Client: My target is the thiamine biosynthesis protein ThiS from Eubacteriales: MIKVNGEIINGYEGKTLNEFLCNEGYEITRIAVELNGAIARKKDYQSIILKENDTLEVVTFVGGG

My starting antibody Fv is: VH: QVQLVQSGAEVKKPGSSVKVSCKASGGNFKDYLANWVRQAPGQGLEWMGGIITTFGATNYAQKFQGRVTITADKSTSTAYMELSSLRSEDTAVYYCARDIQDDKSPSKNQLVWGQGTTVTVSS VL: QSVLTQPPSASGTPGQRVTISCSGSSSNFGDLGINWYQQLPGTAPKLLIYDNNKRYSGVPDRFSGSKSGTSASLAISGLQSEDEADYYCAANIDDGLVLVFGGGIKLTVL

In silico complex, binder last:
């Protein structure tokens, strides 16, 4: 299992971060992602493999920055 | 409704520093981002930097790298911007703008602006 | 780095449709999310449009945004005297971590 914004999510161990974000309906152009305390860059979304006990914080914004 | 209140106007000498505060209040909310944007007299908007308050991550415009420090205090819902080595061309109105999520509408983000803080740098 | 360019001024008459432009100097312009801000004299900016064409809550539908090629546009239909303001485009670059503003355009309503 992984934890996303404080909630437990199953079924994504071994999947890419990009697969998770797309399957859950996130708009990639309007988010920032922190994986285990570090910023995940968009260029790395397809190469980052989600692991058991990973913690994601996903922030959606309108103003940006 | 969430409101942003910035600290009052400041008059500074060249070479000094200024620290502007931006307090969010008004009900229950989750705070995501705080950006600082300045505007010199008769000039356009200029992004200085921001903080992703959920992560504590900061990003600065290259022009201000090394002179600006942006911080946040989650316990008071206050963001800060400190600009050092002030020059006359730093005379401007400094705005904070924050992406906020109301607890009652977690799928709706809002962008709220502070009233602006005038900083005058003169000898 | 992308630089956003706006003409310095534009004008229109009440009831007219006007289009305010913003152009990018980078081949990456197509990948950018463009925001539009209105600034009335002596006030903080207000968000009108985000992510190219999404209207912010409470913004009248006579404001619309679009992006094509190396250019983004804000269209204002049914022009009103209170639309006289400065208008800024802005882009989120560097994976949304950096914000860049255009130089702004003064719209005069005659």

Where do they meet?

Consultant: The antibody covers the ThiS tail, F61 through G65, a strand surface around V59, and the charged residues E27, R30, R41 and K42. All structures and binding effects here are computed, not measured. Antibody residues carry HC or LC, for heavy or light chain, and are numbered sequentially along each chain; unprefixed residues belong to ThiS. Each trial is compared with the parent sequence, the best design so far.

Client: True or false: LC N92T would favor binding.

Consultant: False; predicted binding is unaffected. The asparagine only grazes the tail, whereas threonine packs against G64, and HC L33 gains contacts with G64 and G65. That extra packing brings no clear benefit, so the parent sequence stays.

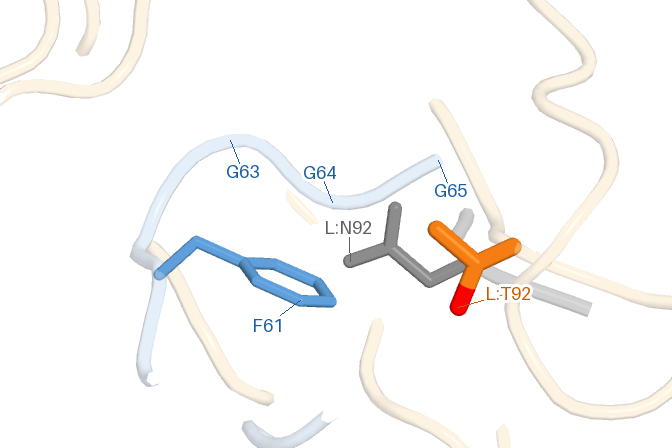
LC N92T beside F61 and G63 to G65, with the old side chain gray, the new one orange and target residues blue. Here and below, any dashes link polar atoms that lie close in one sampled model; the text goes by what most predictions agree on, which may be fewer bonds.

Client: With LC Y50D, LC L97Y and LC V98P, does the antibody hold onto ThiS as well as before?

Consultant: No, it is predicted to hold on less well. LC Y50 lies against R30 and V62 in the parent sequence, and LC L97 against R41. Losing the aromatic ring at LC 50 may matter, but the variant has no reliable bound model, and the mutations cannot be judged separately.

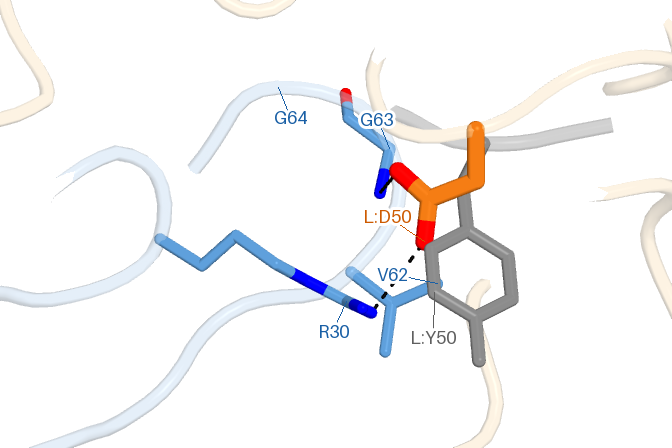
LC Y50D with target R30, V62, G63 and G64.

Client: Is the variant with HC D99I, HC L111H and LC L97E a poorer binder?

Consultant: Yes, it is computed to be poorer. HC D99 hydrogen-bonds to the backbone of V62 and G63, while HC L111 rests against G63. An isoleucine side chain cannot make those bonds, a plausible cause, though three residues change and their new contacts are uncertain.

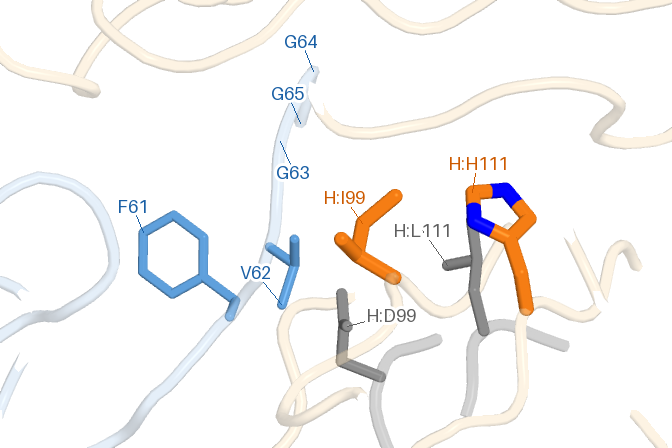
HC D99I and HC L111H with target F61 through G65.

Client: What happens to binding with HC D103L, HC N109L and LC L97T?

Consultant: It is expected to stay level. HC 109 trades a hydrogen bond to the T60 backbone for packing on T60 and F61. R41 loses its contact with LC 97 and its salt bridge with LC D94, while HC 103 makes no lasting contact either way. Gains and losses may cancel.

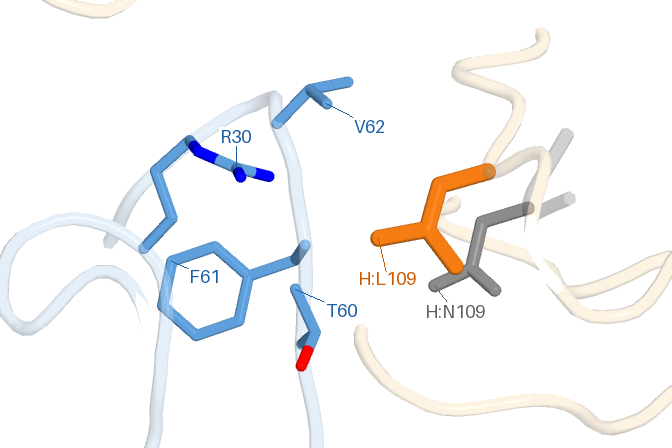
HC N109L with target R30, T60, F61 and V62.

Client: Tell me plainly whether LC D51Q helps or harms binding.

Consultant: Neither, by prediction. Glutamine removes a negative charge near E27, keeps the packing on R30 and hydrogen-bonds to T29. That looks attractive, but contacts around V62 also shift, including a lost hydrogen bond from LC N35, which may offset it.

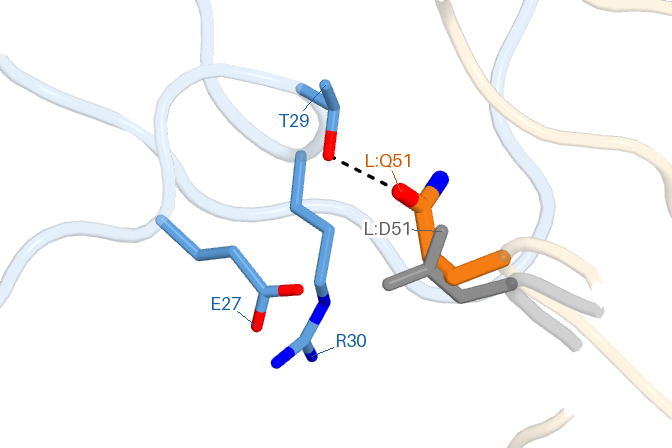
LC D51Q with target E27, T29 and R30.

Client: True or false: HC D99Y, HC L111W and LC V98N together would favor binding.

Consultant: False; they are predicted to disfavor it. Two large rings replace smaller HC residues that hold F61 through G63. They may crowd the tail, but no dependable bound structure emerges to confirm that.

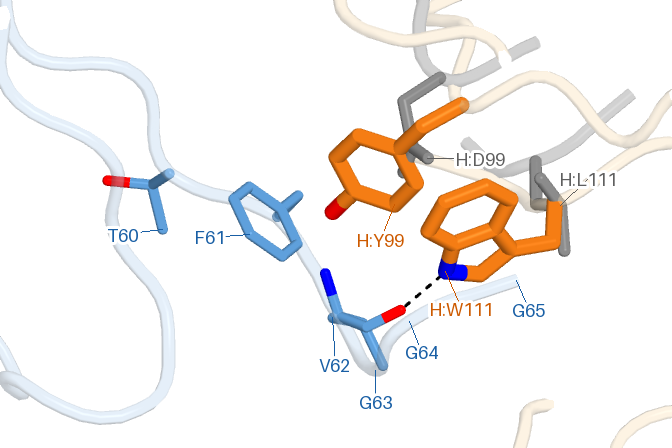
HC D99Y and HC L111W with target T60 through G65.

Client: Does the LC V98L variant hold on as well as before?

Consultant: Yes, just as well in the model. Valine only brushes G65 and leucine makes no persistent contact, so little seems to be at stake. The parent sequence is still the starting one.

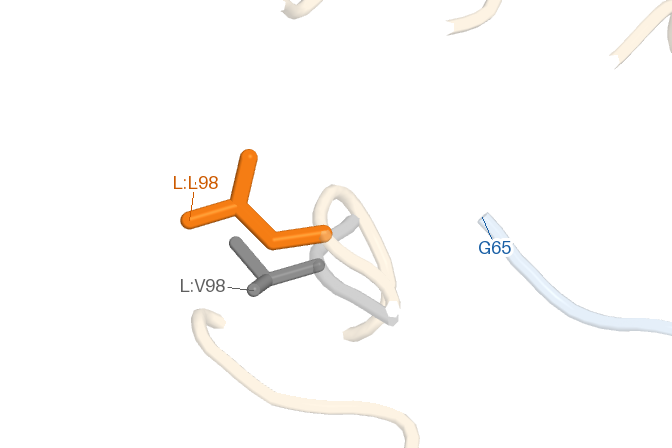
LC V98L with target G65.

Client: Is the LC L99Q variant a poorer binder?

Consultant: No, it is a better predicted binder and becomes the parent sequence. Leucine hardly reaches the terminal glycines, whereas glutamine packs against G64 and hydrogen-bonds to its backbone. HC N109 also gains a bond to T60. Glycines offer only backbone, which probably explains why an amide suits this spot.

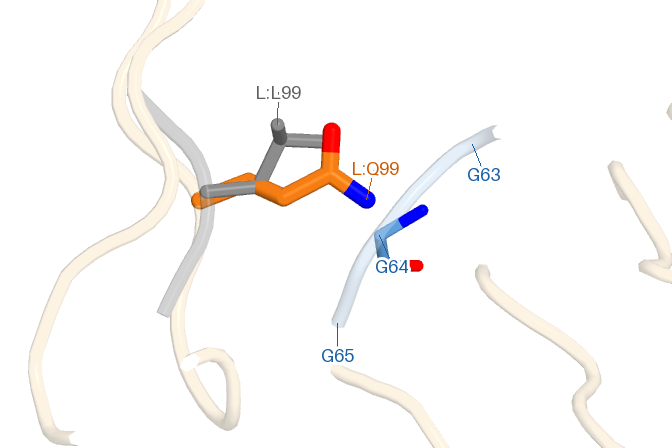
LC L99Q with target G63, G64 and G65.

Client: What happens when the antibody carries HC D99I, LC D95N and LC V98A?

Consultant: Predicted binding deteriorates sharply. The mutations remove the HC D99 carboxylate that holds the tail backbone and the LC D95 charge that pairs with R41. Either loss could hurt, but the variant cannot be placed reliably on ThiS, so the blame remains unassigned.

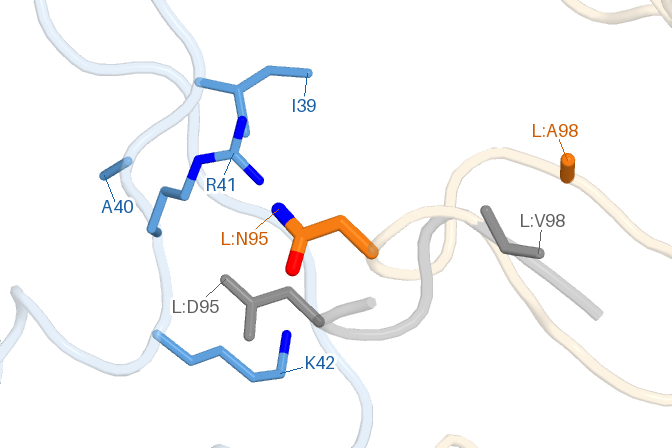
LC D95N and LC V98A with target I39 through K42.

Client: Plainly, does HC F55W help or harm?

Consultant: Neither, really, in this prediction. Both rings cover A32, V33, E34, I39, E57 and V59. Tryptophan adds a hydrogen bond to E34, while HC T54 loses contact with E57. Phenylalanine stays.

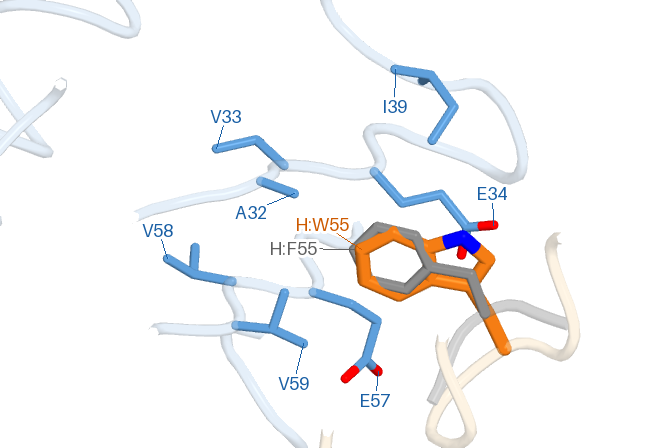
HC F55W with target A32 to E34, I39 and E57 to V59.

Client: True or false: HC F29Y would favor binding.

Consultant: False; computed binding is unaffected. Neither ring has a lasting contact with ThiS, and the loss of HC T54 packing on E57 appears to cost little. The parent sequence is unchanged.

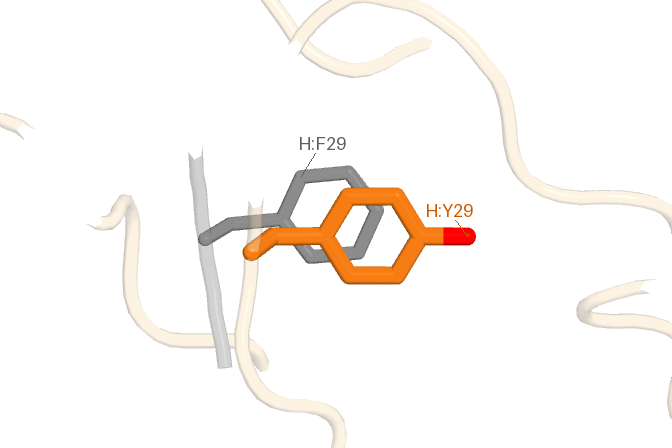
HC F29Y, with no target residue close enough to draw.

Client: Does the LC G96D variant hold on as well as the parent sequence?

Consultant: No, its modelled hold is weaker. Aspartate gains a salt bridge with K42, but glycine's backbone hydrogen bond with G65 disappears, as does the bridge from LC D94 to R41. A side chain here may disturb the loop more than the new charge pair repays.

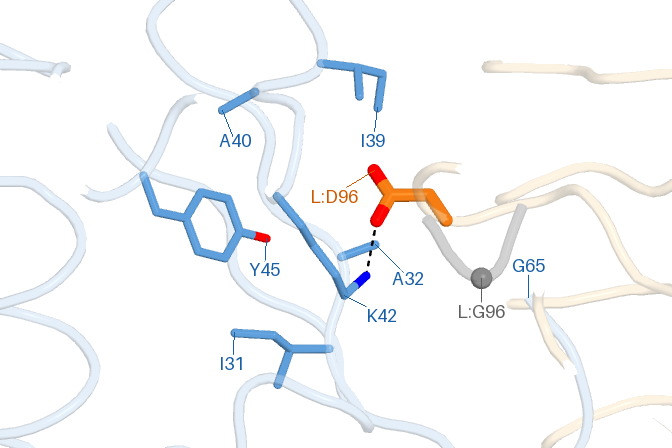
LC G96D with target residues including I39, K42 and G65.

Client: Is the LC L97R variant a poorer binder?

Consultant: No, it is predicted to bind better, and it is carried forward. Leucine only skims I39, R41 and G65 in this parent sequence. Arginine packs against R41, and LC Y56 gains contact with V62. Yet two positive charges now sit close together and the LC D94 salt bridge is lost, so the contacts do not readily explain the gain.

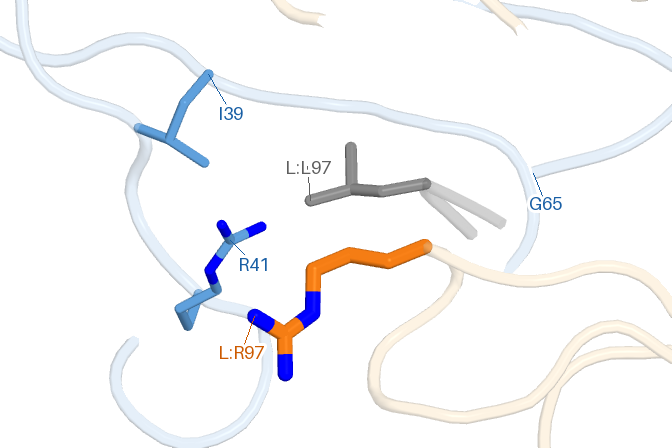
LC L97R with target I39, R41 and G65.

Client: What happens with HC F29Y, HC D99E and HC Q101E together?

Consultant: Binding is expected to improve, and all three enter the parent sequence. Glutamate at HC 99, one carbon longer than aspartate, keeps the bonds to the V62 and G63 backbone, adds one to G64 and packs on V62 as well as F61. HC 29 and HC 101 make no steady contact before or after, though this trial alone cannot divide the credit.

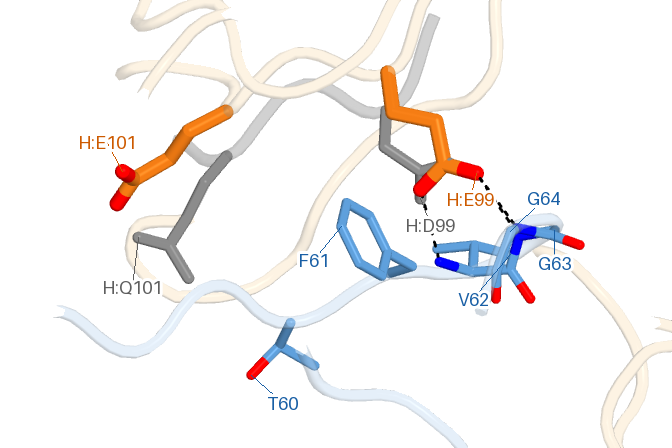
HC D99E and HC Q101E with target T60 through G64.

Client: Tell me plainly whether LC G96P helps or harms.

Consultant: It harms predicted binding greatly. Glycine here only grazes G65, while proline makes a backbone hydrogen bond with it and packs on I31. However, R30 loses its packing with LC Y50 and its salt bridge with LC D51. Since aspartate also fares badly, this loop may need glycine's small size or flexibility.

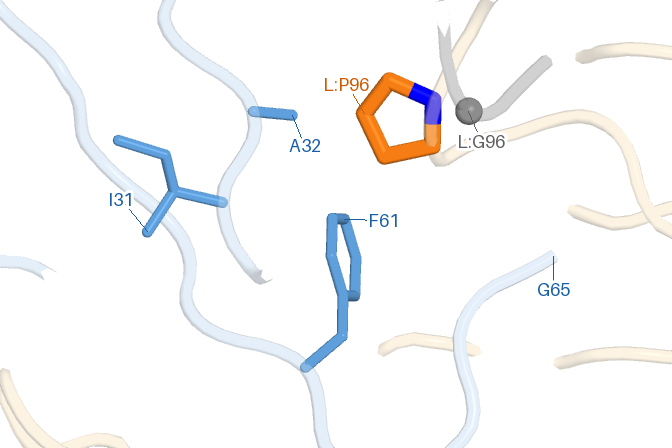
LC G96P with target I31, A32, F61 and G65.

Client: True or false: HC L33F, LC L32Y and LC Y50L would favor binding.

Consultant: False; they strongly disfavor it in the model. HC 33 exchanges contact with G64 for V59, and LC 32 exchanges K42 for F61. LC 50 keeps V62 but releases R30, which also loses its bridge with LC D51. That weakened hold on R30 is a possible cause, but no single mutation is isolated.

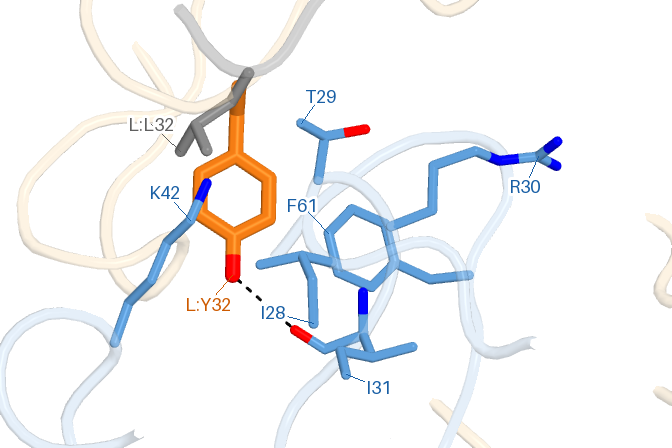
LC L32Y with target I28 to I31, K42 and F61.

Client: Does the HC E99D variant hold on as well as before?

Consultant: No, it is predicted to hold on less well. The shorter side chain gives up the G64 hydrogen bond and V62 packing, and the bridge from LC D51 to R30 goes too. Because HC Y29 and HC E101 remain, this reversal shows that the glutamate itself contributes, probably through its reach.

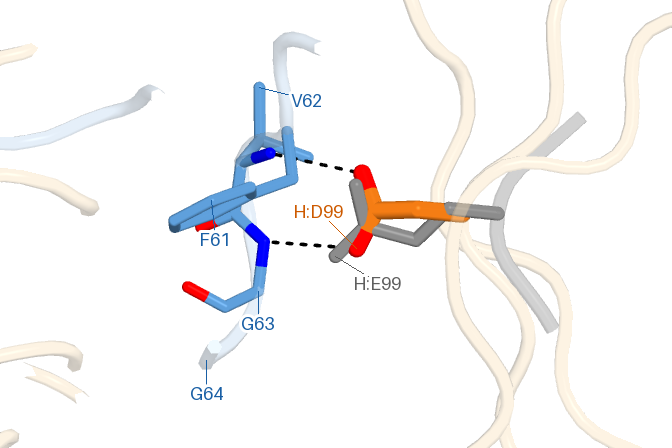
HC E99D with target F61 through G64.

Client: On the current parent sequence, does HC F55W make a poorer binder?

Consultant: Yes, a far poorer one by prediction. Tryptophan covers the same patch as phenylalanine, now without the E34 hydrogen bond. HC T54 loses V59, LC N92 loses its packing on G64, and LC D51 loses its R30 bridge. The same mutation is neutral on an earlier parent sequence, so tolerance for the larger ring seems to depend on the surrounding interface.

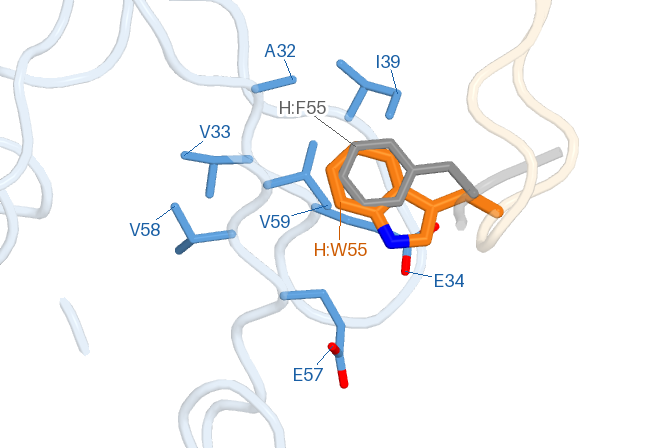
HC F55W with target A32 to E34, I39 and E57 to V59.

Client: Which design is best overall?

Consultant: The one carrying HC F29Y, HC D99E, HC Q101E, LC L97R and LC L99Q. It is predicted to bind far better than the start, with moderate confidence in the modelled interface. Its sequence is: VH: QVQLVQSGAEVKKPGSSVKVSCKASGGNYKDYLANWVRQAPGQGLEWMGGIITTFGATNYAQKFQGRVTITADKSTSTAYMELSSLRSEDTAVYYCAREIEDDKSPSKNQLVWGQGTTVTVSS VL: QSVLTQPPSASGTPGQRVTISCSGSSSNFGDLGINWYQQLPGTAPKLLIYDNNKRYSGVPDRFSGSKSGTSASLAISGLQSEDEADYYCAANIDDGRVQVFGGGIKLTVL

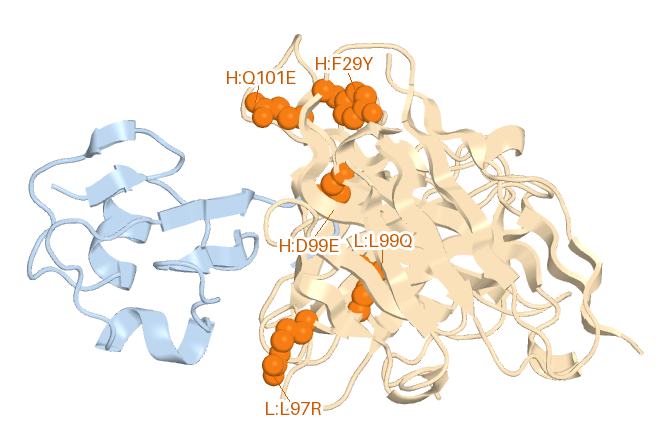
The whole final complex, with ThiS pale blue, the antibody pale orange and side chains that differ from the start as orange spheres.

Client: What does this target want from a binder?

Consultant: The predictions favor polar side chains that reach the backbone of its glycine tail: glutamate at HC 99 and glutamine at LC 99, supported by LC N35 and LC N92. They favor hydrophobic packing nearby, with HC L33 and HC I52 on F61, LC Y50 on R30 and V62, and HC F55 across the strands. Acidic residues meet the basic ones, LC D51 at R30, LC D94 at R41 and LC D95 at R41 and K42, although arginine at LC 97 is favored for unclear reasons.

They argue against replacing LC G96, enlarging HC F55 in the final design, and combinations that put hydrophobic or aromatic residues at HC 99 or remove LC Y50. Several setbacks also share the loss of the R30 salt bridge, so weigh any new contact against those it displaces.